Researcher: The target is a bacterial polyketide cyclase.

Target sequence: MALYSFTTIWRVTAPVQSVWDAIARPEEWPVWWRGVEAVEVLHPGDSAGLGARRRFTFRSRLPYRLIFEMETTHLAPPHVLIGRAEGELRGVGCWQLAESAAMQGPVTLVRYDWNVETTRRWMNLLAPLARPIFAWNHDIIMAWGGQGLARLLGAQLLLFDEEGSTLEPI

Starting minibinder sequence: SNEAKEKLIELISELGDLAIEHGDDEEAEAEMLRLAAEMFEILKDITEEKTLKEIIEEVRNRDNNPHKQFFAQALLLIWRAQQ

In silico complex, binder last:
Amino acid sequence: MALYSFTTIWRVTAPVQSVWDAIARPEEWPVWWRGVEAVEVLHPGDSAGLGARRRFTFRSRLPYRLIFEMETTHLAPPHVLIGRAEGELRGVGCWQLAESAAMQGPVTLVRYDWNVETTRRWMNLLAPLARPIFAWNHDIIMAWGGQGLARLLGAQLLLFDEEGSTLEPI
Amino acid sequence: SNEAKEKLIELISELGDLAIEHGDDEEAEAEMLRLAAEMFEILKDITEEKTLKEIIEEVRNRDNNPHKQFFAQALLLIWRAQQ
Repeated sequence: MALYSFTTIWRVTAPVQSVWDAIARPEEWPVWWRGVEAVEVLHPGDSAGLGARRRFTFRSRLPYRLIFEMETTHLAPPHVLIGRAEGELRGVGCWQLAESAAMQGPVTLVRYDWNVETTRRWMNLLAPLARPIFAWNHDIIMAWGGQGLARLLGAQLLLFDEEGSTLEPI
Repeated sequence: SNEAKEKLIELISELGDLAIEHGDDEEAEAEMLRLAAEMFEILKDITEEKTLKEIIEEVRNRDNNPHKQFFAQALLLIWRAQQ
């Protein structure tokens, strides 16, 4: 079993509510987030969106597509969104948003924690080959996301930072 | 060097085909491990990043296959990390 743990930080010159509205509507991600090819709603969840299930198709620089479902398990707008992943990846994604005041307007700090394991046997068997690819793909997808978010909101991306799994001893 | 390049291309192709056709078969898993080990040994003989970029291009030209592209790119990333 191969485990991956990534943390992404974005700092975006936009109000937290604007950032939240973009992140909390995954059906619209393919419009602004390069590398998100499709988001299919499988179940809408309750009136607040809890229990919503969606299938995501991601594609970075390689022709292979990564397909998995996310179920929304926790919402605290406009600050926290947590989802559980199943499919080709299994685990948890956690969005945390916090606004700070700056001299030139609000700045939102976005933290995304992605803690998952691969479910295909060959990927787990060949983890030394798979780990660098997943780290590289995650970095690309999240870089495109930060850039796309800033463009969508007419804002600046002040910081993109990515920490994640490398080949770590278990 | 040219022999190492051609051998890596062959190993990438074989590994990709096994991953597509036989990802859950125990005998195929043993063969995948053997191929991967041989790929890592030959990778030690690669002295230039250009060679790995040529491997990626040649693998794509012979068979534009997502699994083979996955493995070819992985070797480049691993090679870079070892420099």

Modeller: All the structures and changes in binding here are computed, not measured.

Researcher: Will the target be bound less tightly after S13D and A36Q?

Modeller: No, more tightly, by prediction. In the binder's second helix, Ala36 only grazes target Leu126 and Leu129. The longer Gln36 rests against both and Pro128, and hydrogen-bonds to the Leu129 backbone. Binder position 13 makes no lasting contact either way, so glutamine is the likelier cause, though neither replacement is isolated. Both enter the running best.

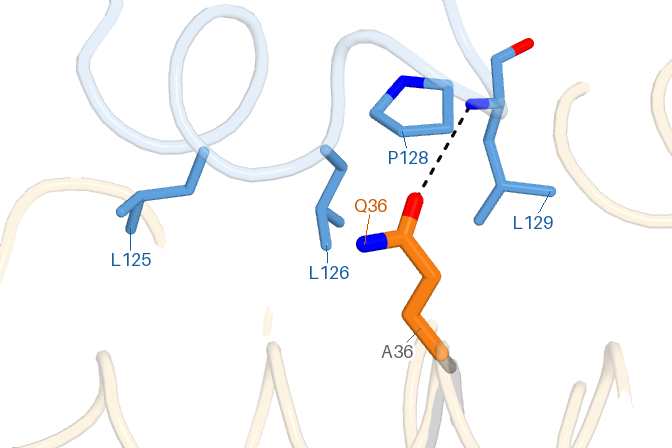
A36Q beside target Leu125, Leu126, Pro128 and Leu129, with the old side chain gray, the new one orange and target residues blue. These views use one predicted model apiece and draw its polar contacts as dashes; the discussion ignores those that don't recur across predictions.

Researcher: What would you expect G23A with Q69H to do to binding, if anything?

Modeller: Probably weaken it greatly. The binder's loop residue Gly23 shares a backbone hydrogen bond with target Trp122, which Ala23 lacks, and neighbouring Asp24 loses its salt bridge to target Arg120. Binder His69 meets target Pro63 as glutamine does. The loop may need glycine's backbone freedom, but the two effects cannot be separated.

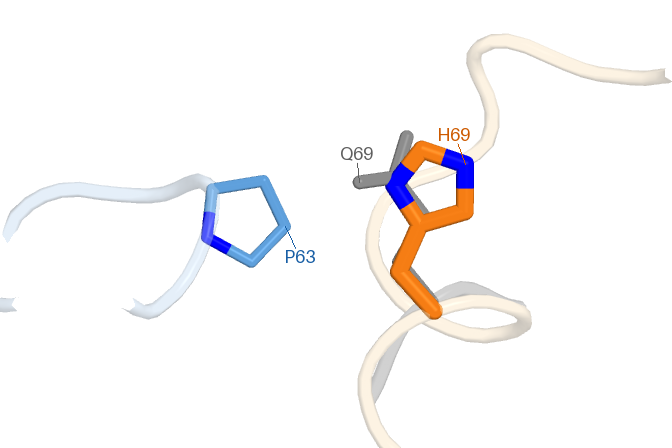
Q69H beside target Pro63.

Researcher: What's the binding outcome of D24H?

Modeller: A large predicted reduction. Binder Asp24 pairs its negative charge with target Arg120 and forms hydrogen bonds with Arg121. Histidine loses these and merely brushes target Trp122, while the bond from binder Gly23 also goes. Aspartate appears to anchor this loop.

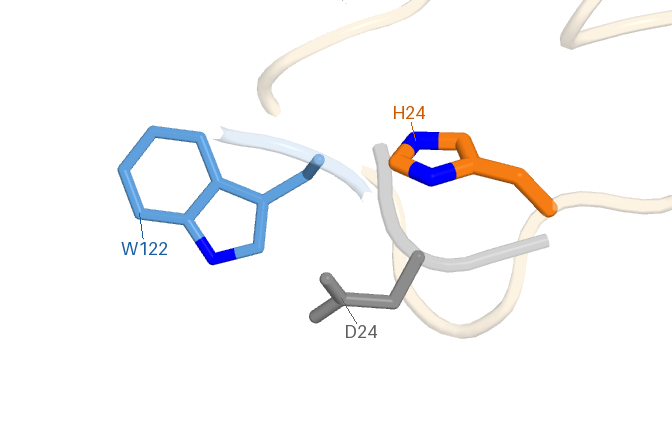
D24H near target Trp122, with the old binder laid onto the new pose.

Researcher: Does L33A with Q36A favour binding or disfavour it?

Modeller: It strongly disfavours it in the prediction. Alanines remove binder Leu33's light touch on target Leu125 and binder Gln36's reach to target Leu126, Pro128 and Leu129. The variant cannot be placed reliably on the target, so its new contacts are unknown.

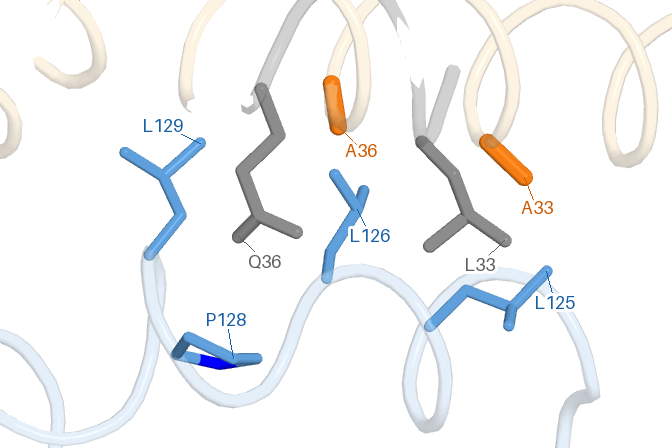
Q36A and L33A with target Leu125, Leu126, Pro128 and Leu129.

Researcher: Good or bad for binding: A19V?

Modeller: Good, as modelled. Ala19, in the binder's first helix, hardly reaches target Trp122, whereas valine sits against it. Its extra methyl groups probably fill a gap beside the aromatic ring. Binder Phe70 also gains contact with target Tyr64. A19V joins the running best.

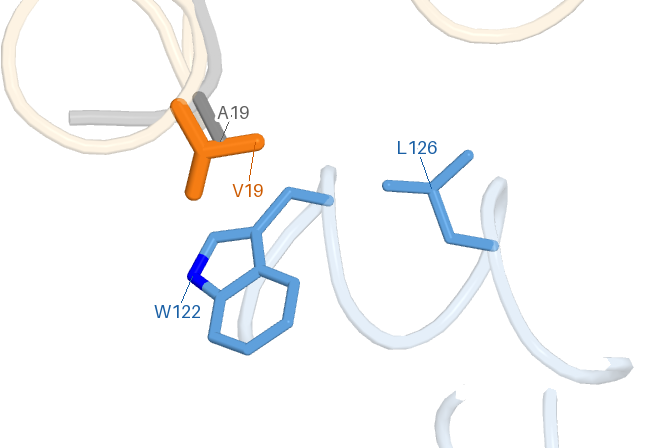
A19V beside target Trp122 and Leu126.

Researcher: Describe how the variant with E26D and L33N binds compared with the running best.

Modeller: It is predicted to bind more weakly. Binder Asp26 gains a salt bridge to target Arg121, but binder Asp24 loses its hydrogen bonds to that arginine. Polar Asn33 also gives up most of leucine's contact with target Leu125. Either loss could outweigh the new charge pair.

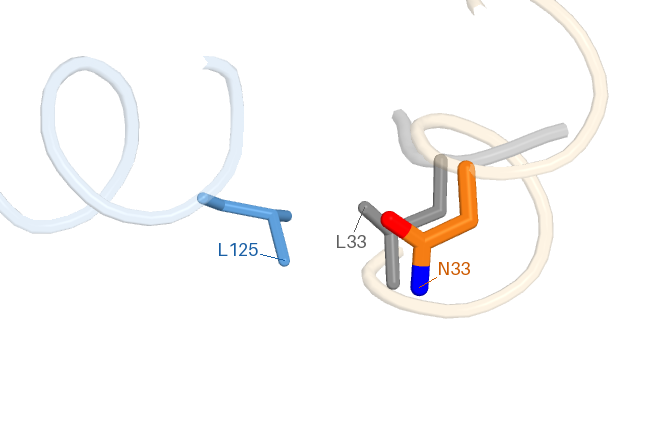
L33N beside target Leu125.

Researcher: Will the target be bound less tightly after Q69M?

Modeller: No, tighter binding is expected. Gln69, in the binder's fourth helix, lies against target Pro63, while methionine covers Leu62 too. A flexible nonpolar chain plausibly suits this hydrophobic loop better than an amide does. Binder Asn64 also picks up target Pro63. Q69M is carried forward.

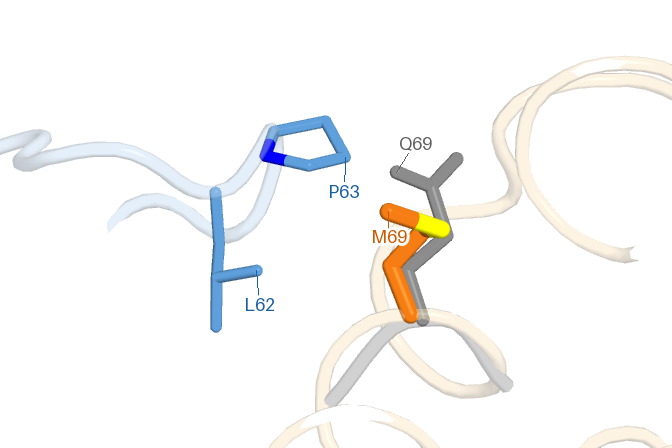
Q69M beside target Leu62 and Pro63.

Researcher: What would you expect D24L to do to binding?

Modeller: Probably weaken it sharply. Leucine leans on target Arg121 and Trp122, but the salt bridge to target Arg120 disappears, along with the hydrogen bonds from binder positions 23 and 24. Nonpolar contact seems a poor substitute for that network.

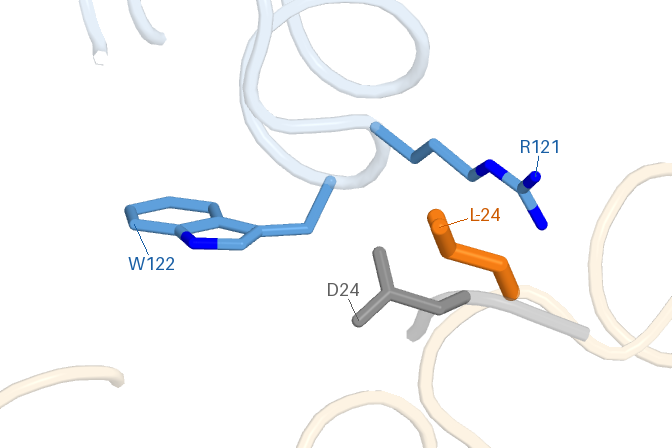
D24L near target Arg121 and Trp122, with the old binder laid onto the new pose.

Researcher: What's the binding outcome of E29D with M32H?

Modeller: No meaningful shift is predicted. Binder Asp29 keeps glutamate's salt bridge to target Arg121. Binder His32 stays on target Leu126 and trades Trp122 for Leu125. These exchanges may roughly balance, and the running best stands.

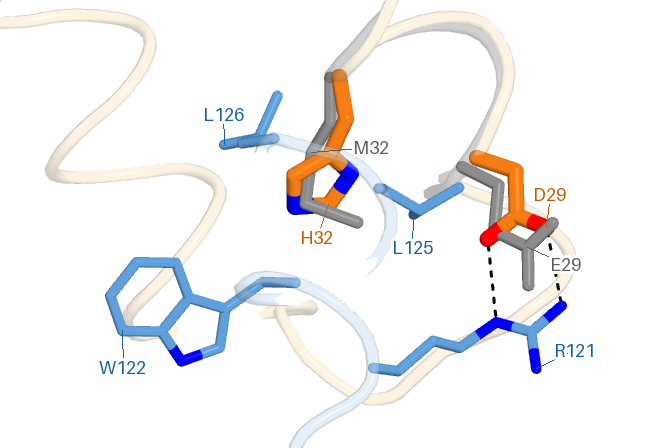
M32H and E29D with target Arg121, Trp122, Leu125 and Leu126.

Researcher: Does D24T with L77R favour binding or disfavour it?

Modeller: It disfavours it heavily, as computed. Threonine loses the binder loop's salt bridge and hydrogen bonds. Binder Leu77 nestles among target Pro132, Ile133 and Trp136, and charged arginine retains only the tryptophan from that nonpolar patch. Both replacements may contribute.

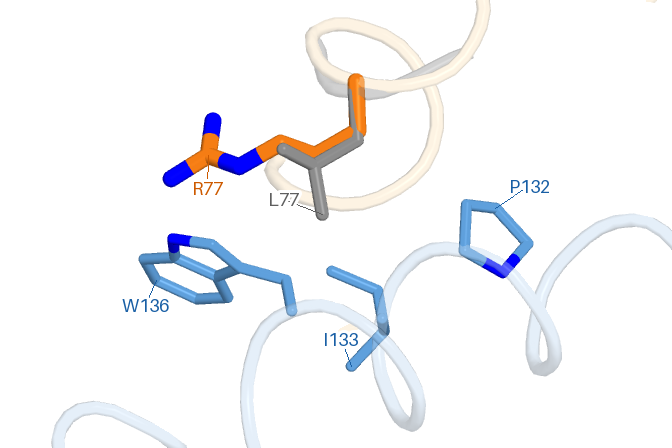
L77R beside target Pro132, Ile133 and Trp136.

Researcher: Good or bad for binding: D24W with L77V?

Modeller: Very bad, by prediction. The binder gives up the charge facing target Arg120 and shortens the side chain facing target Pro132, Ile133 and Trp136. No trustworthy bound arrangement emerges, however, so contacts cannot settle the cause.

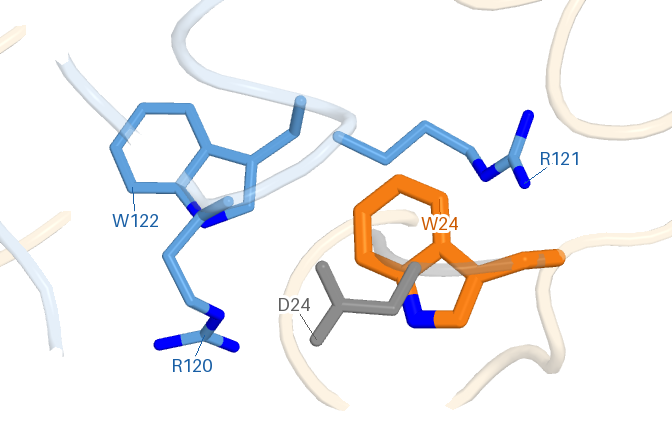
D24W near target Arg120, Arg121 and Trp122, with the variant laid onto the earlier design's pose.

Researcher: Describe how the variant with E29D alone binds compared with the running best.

Modeller: It is modelled to bind about as tightly. The shorter acid still pairs with target Arg121 and touches Leu125. Binder Asp24 loses its hydrogen bonds to that arginine, but binder Asp25 gains one, perhaps compensating. The running best keeps Glu29.

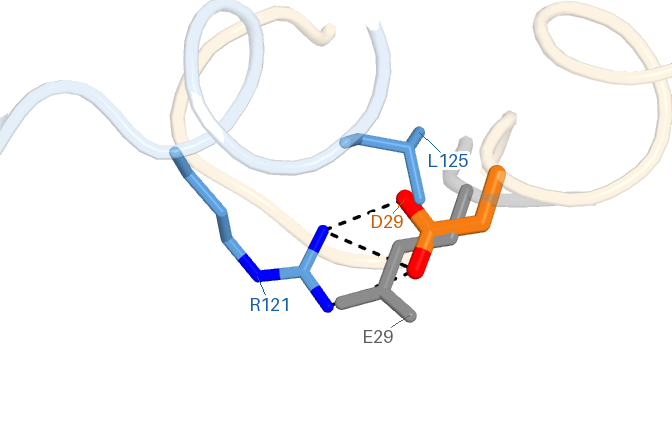
E29D beside target Arg121 and Leu125.

Researcher: Will the target be bound less tightly after L15V and P66K?

Modeller: Yes, far less tightly, the prediction says. Shortening binder Leu15 nearly removes its contact with target Leu126. Binder Pro66 fits against target Pro63 and Tyr64, which lysine only skims. Two nonpolar contacts loosen together, so either could be responsible.

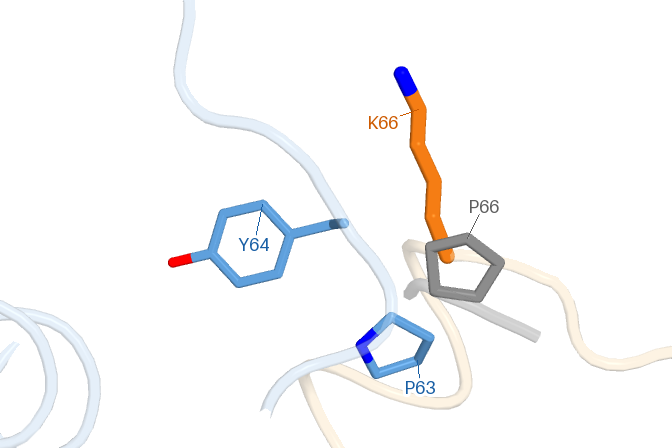
P66K beside target Pro63 and Tyr64.

Researcher: What would you expect V19L with L33F to do to binding?

Modeller: Probably weaken it substantially. Binder Leu19 still meets target Trp122, and binder Phe33 still meets target Leu125. Yet binder Gly23 and Asp24 lose hydrogen bonding, and binder Met32 leaves the target's tryptophan. Extra bulk at either site may displace these neighbours.

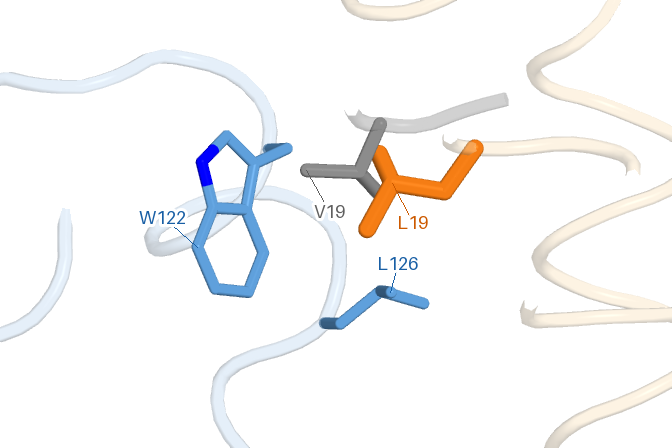
V19L beside target Trp122 and Leu126.

Researcher: What's the binding outcome of E26H?

Modeller: No meaningful shift in predicted binding. Binder position 26 scarcely reaches target Arg121 with either side chain, suggesting a peripheral role. The replacement is not kept.

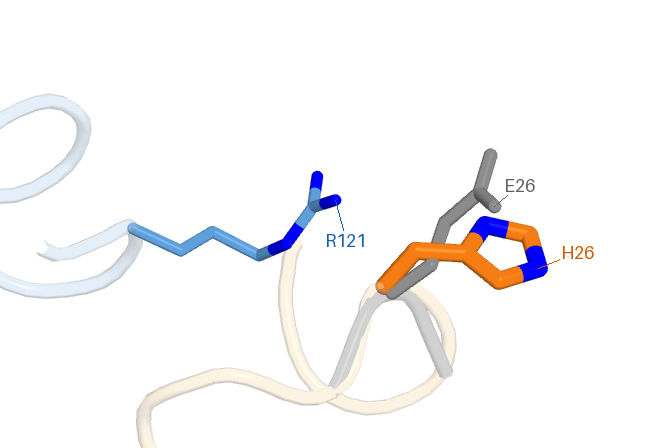
E26H near target Arg121.

Researcher: Does Q36F with L77F favour binding or disfavour it?

Modeller: It is predicted to disfavour it greatly. Both phenylalanines keep their predecessors' target neighbours, but binder Phe40 loses target Pro128 and Leu129, and binder Met32 moves from target Leu126 to Leu125. One or both rings may crowd the interface.

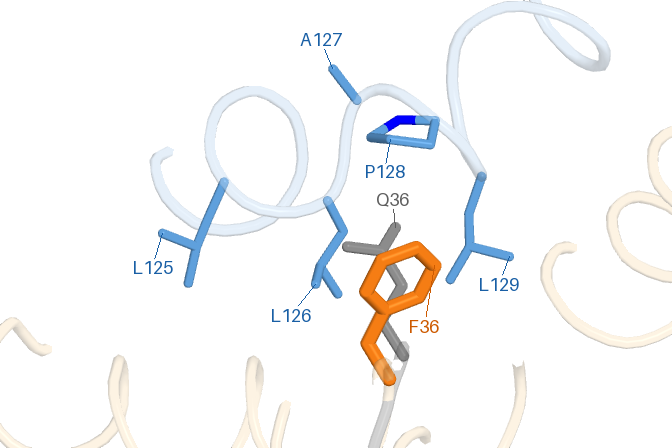
Q36F beside target Leu125, Leu126, Ala127, Pro128 and Leu129.

Researcher: Good or bad for binding: E29A with L33K?

Modeller: Neither, as modelled. Binder Ala29 loses the salt bridge to target Arg121 while keeping Leu125, and binder Lys33 only brushes target Leu125 and Leu126. That bridge looks dispensable, unless lysine somehow compensates. The running best is unchanged.

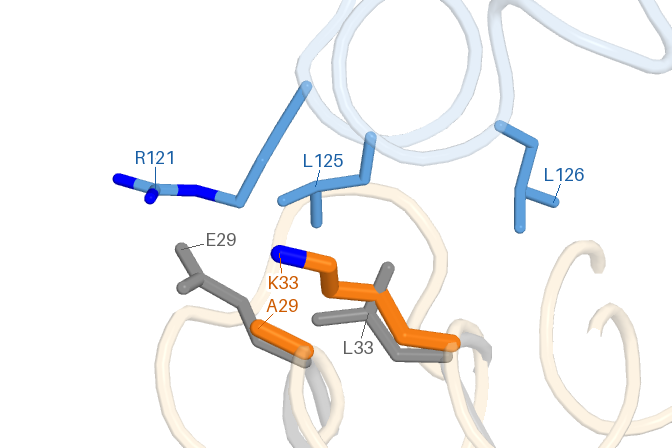
E29A and L33K with target Arg121, Leu125 and Leu126.

Researcher: Describe how the L77I variant binds compared with the running best.

Modeller: It is expected to bind more weakly. Isoleucine keeps target Pro132 and Trp136 but loses Ile133. It matches leucine in size and branches closer to the backbone, so shape probably matters here. The binder keeps Leu77.

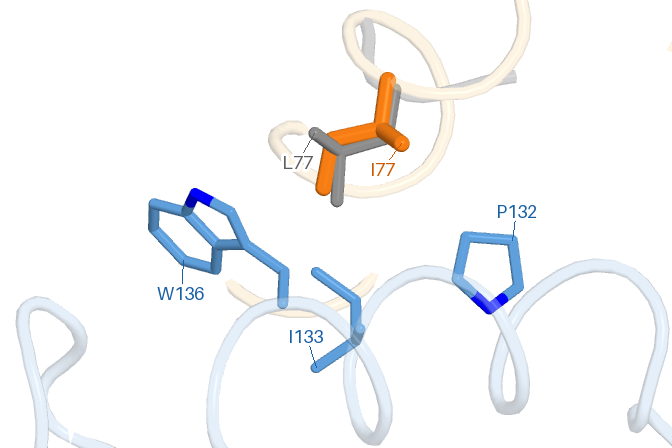
L77I beside target Pro132, Ile133 and Trp136.

Researcher: Which design is best overall?

Modeller: The one carrying S13D, A19V, A36Q and Q69M. Its predicted binding is far better than the starting design's, and its interface is modelled with confidence.

Its sequence: SNEAKEKLIELIDELGDLVIEHGDDEEAEAEMLRLQAEMFEILKDITEEKTLKEIIEEVRNRDNNPHKMFFAQALLLIWRAQQ

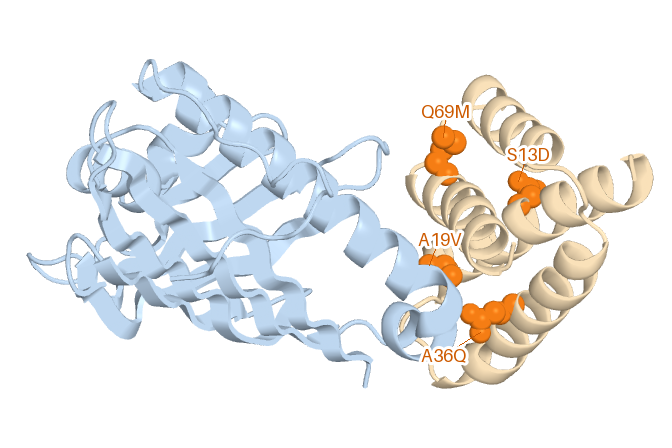
The whole final complex, with the target pale blue, the binder pale orange and side chains that differ from the start as orange spheres.

Researcher: What does this target want from a binder?

Modeller: The predictions favour a closely fitted nonpolar face beside a polar loop. In that binder loop, Gly23 and Asp24 hold target Arg120, Arg121 and Trp122, and every variant replacing either fares far worse.

On the binder's face, they favour compact Val19 against target Trp122, flexible Met69 against target Leu62 and Pro63, and Leu77 among target Pro132, Ile133 and Trp136. Binder Gln36, Leu15 and Pro66 also look worth keeping, though that evidence comes from paired replacements. Binder Phe40, Phe70, Phe71, Ala74 and Ile78 cover more of the target's hydrophobic surface, but no variant probes them.

Binder positions 26, 29 and perhaps 32 seem more tolerant, while 33 gives mixed results in pairs. The predictions argue against disturbing the loop or reshaping Leu77 and, less certainly, against putting charges on nonpolar patches or adding bulk where side chains already fit.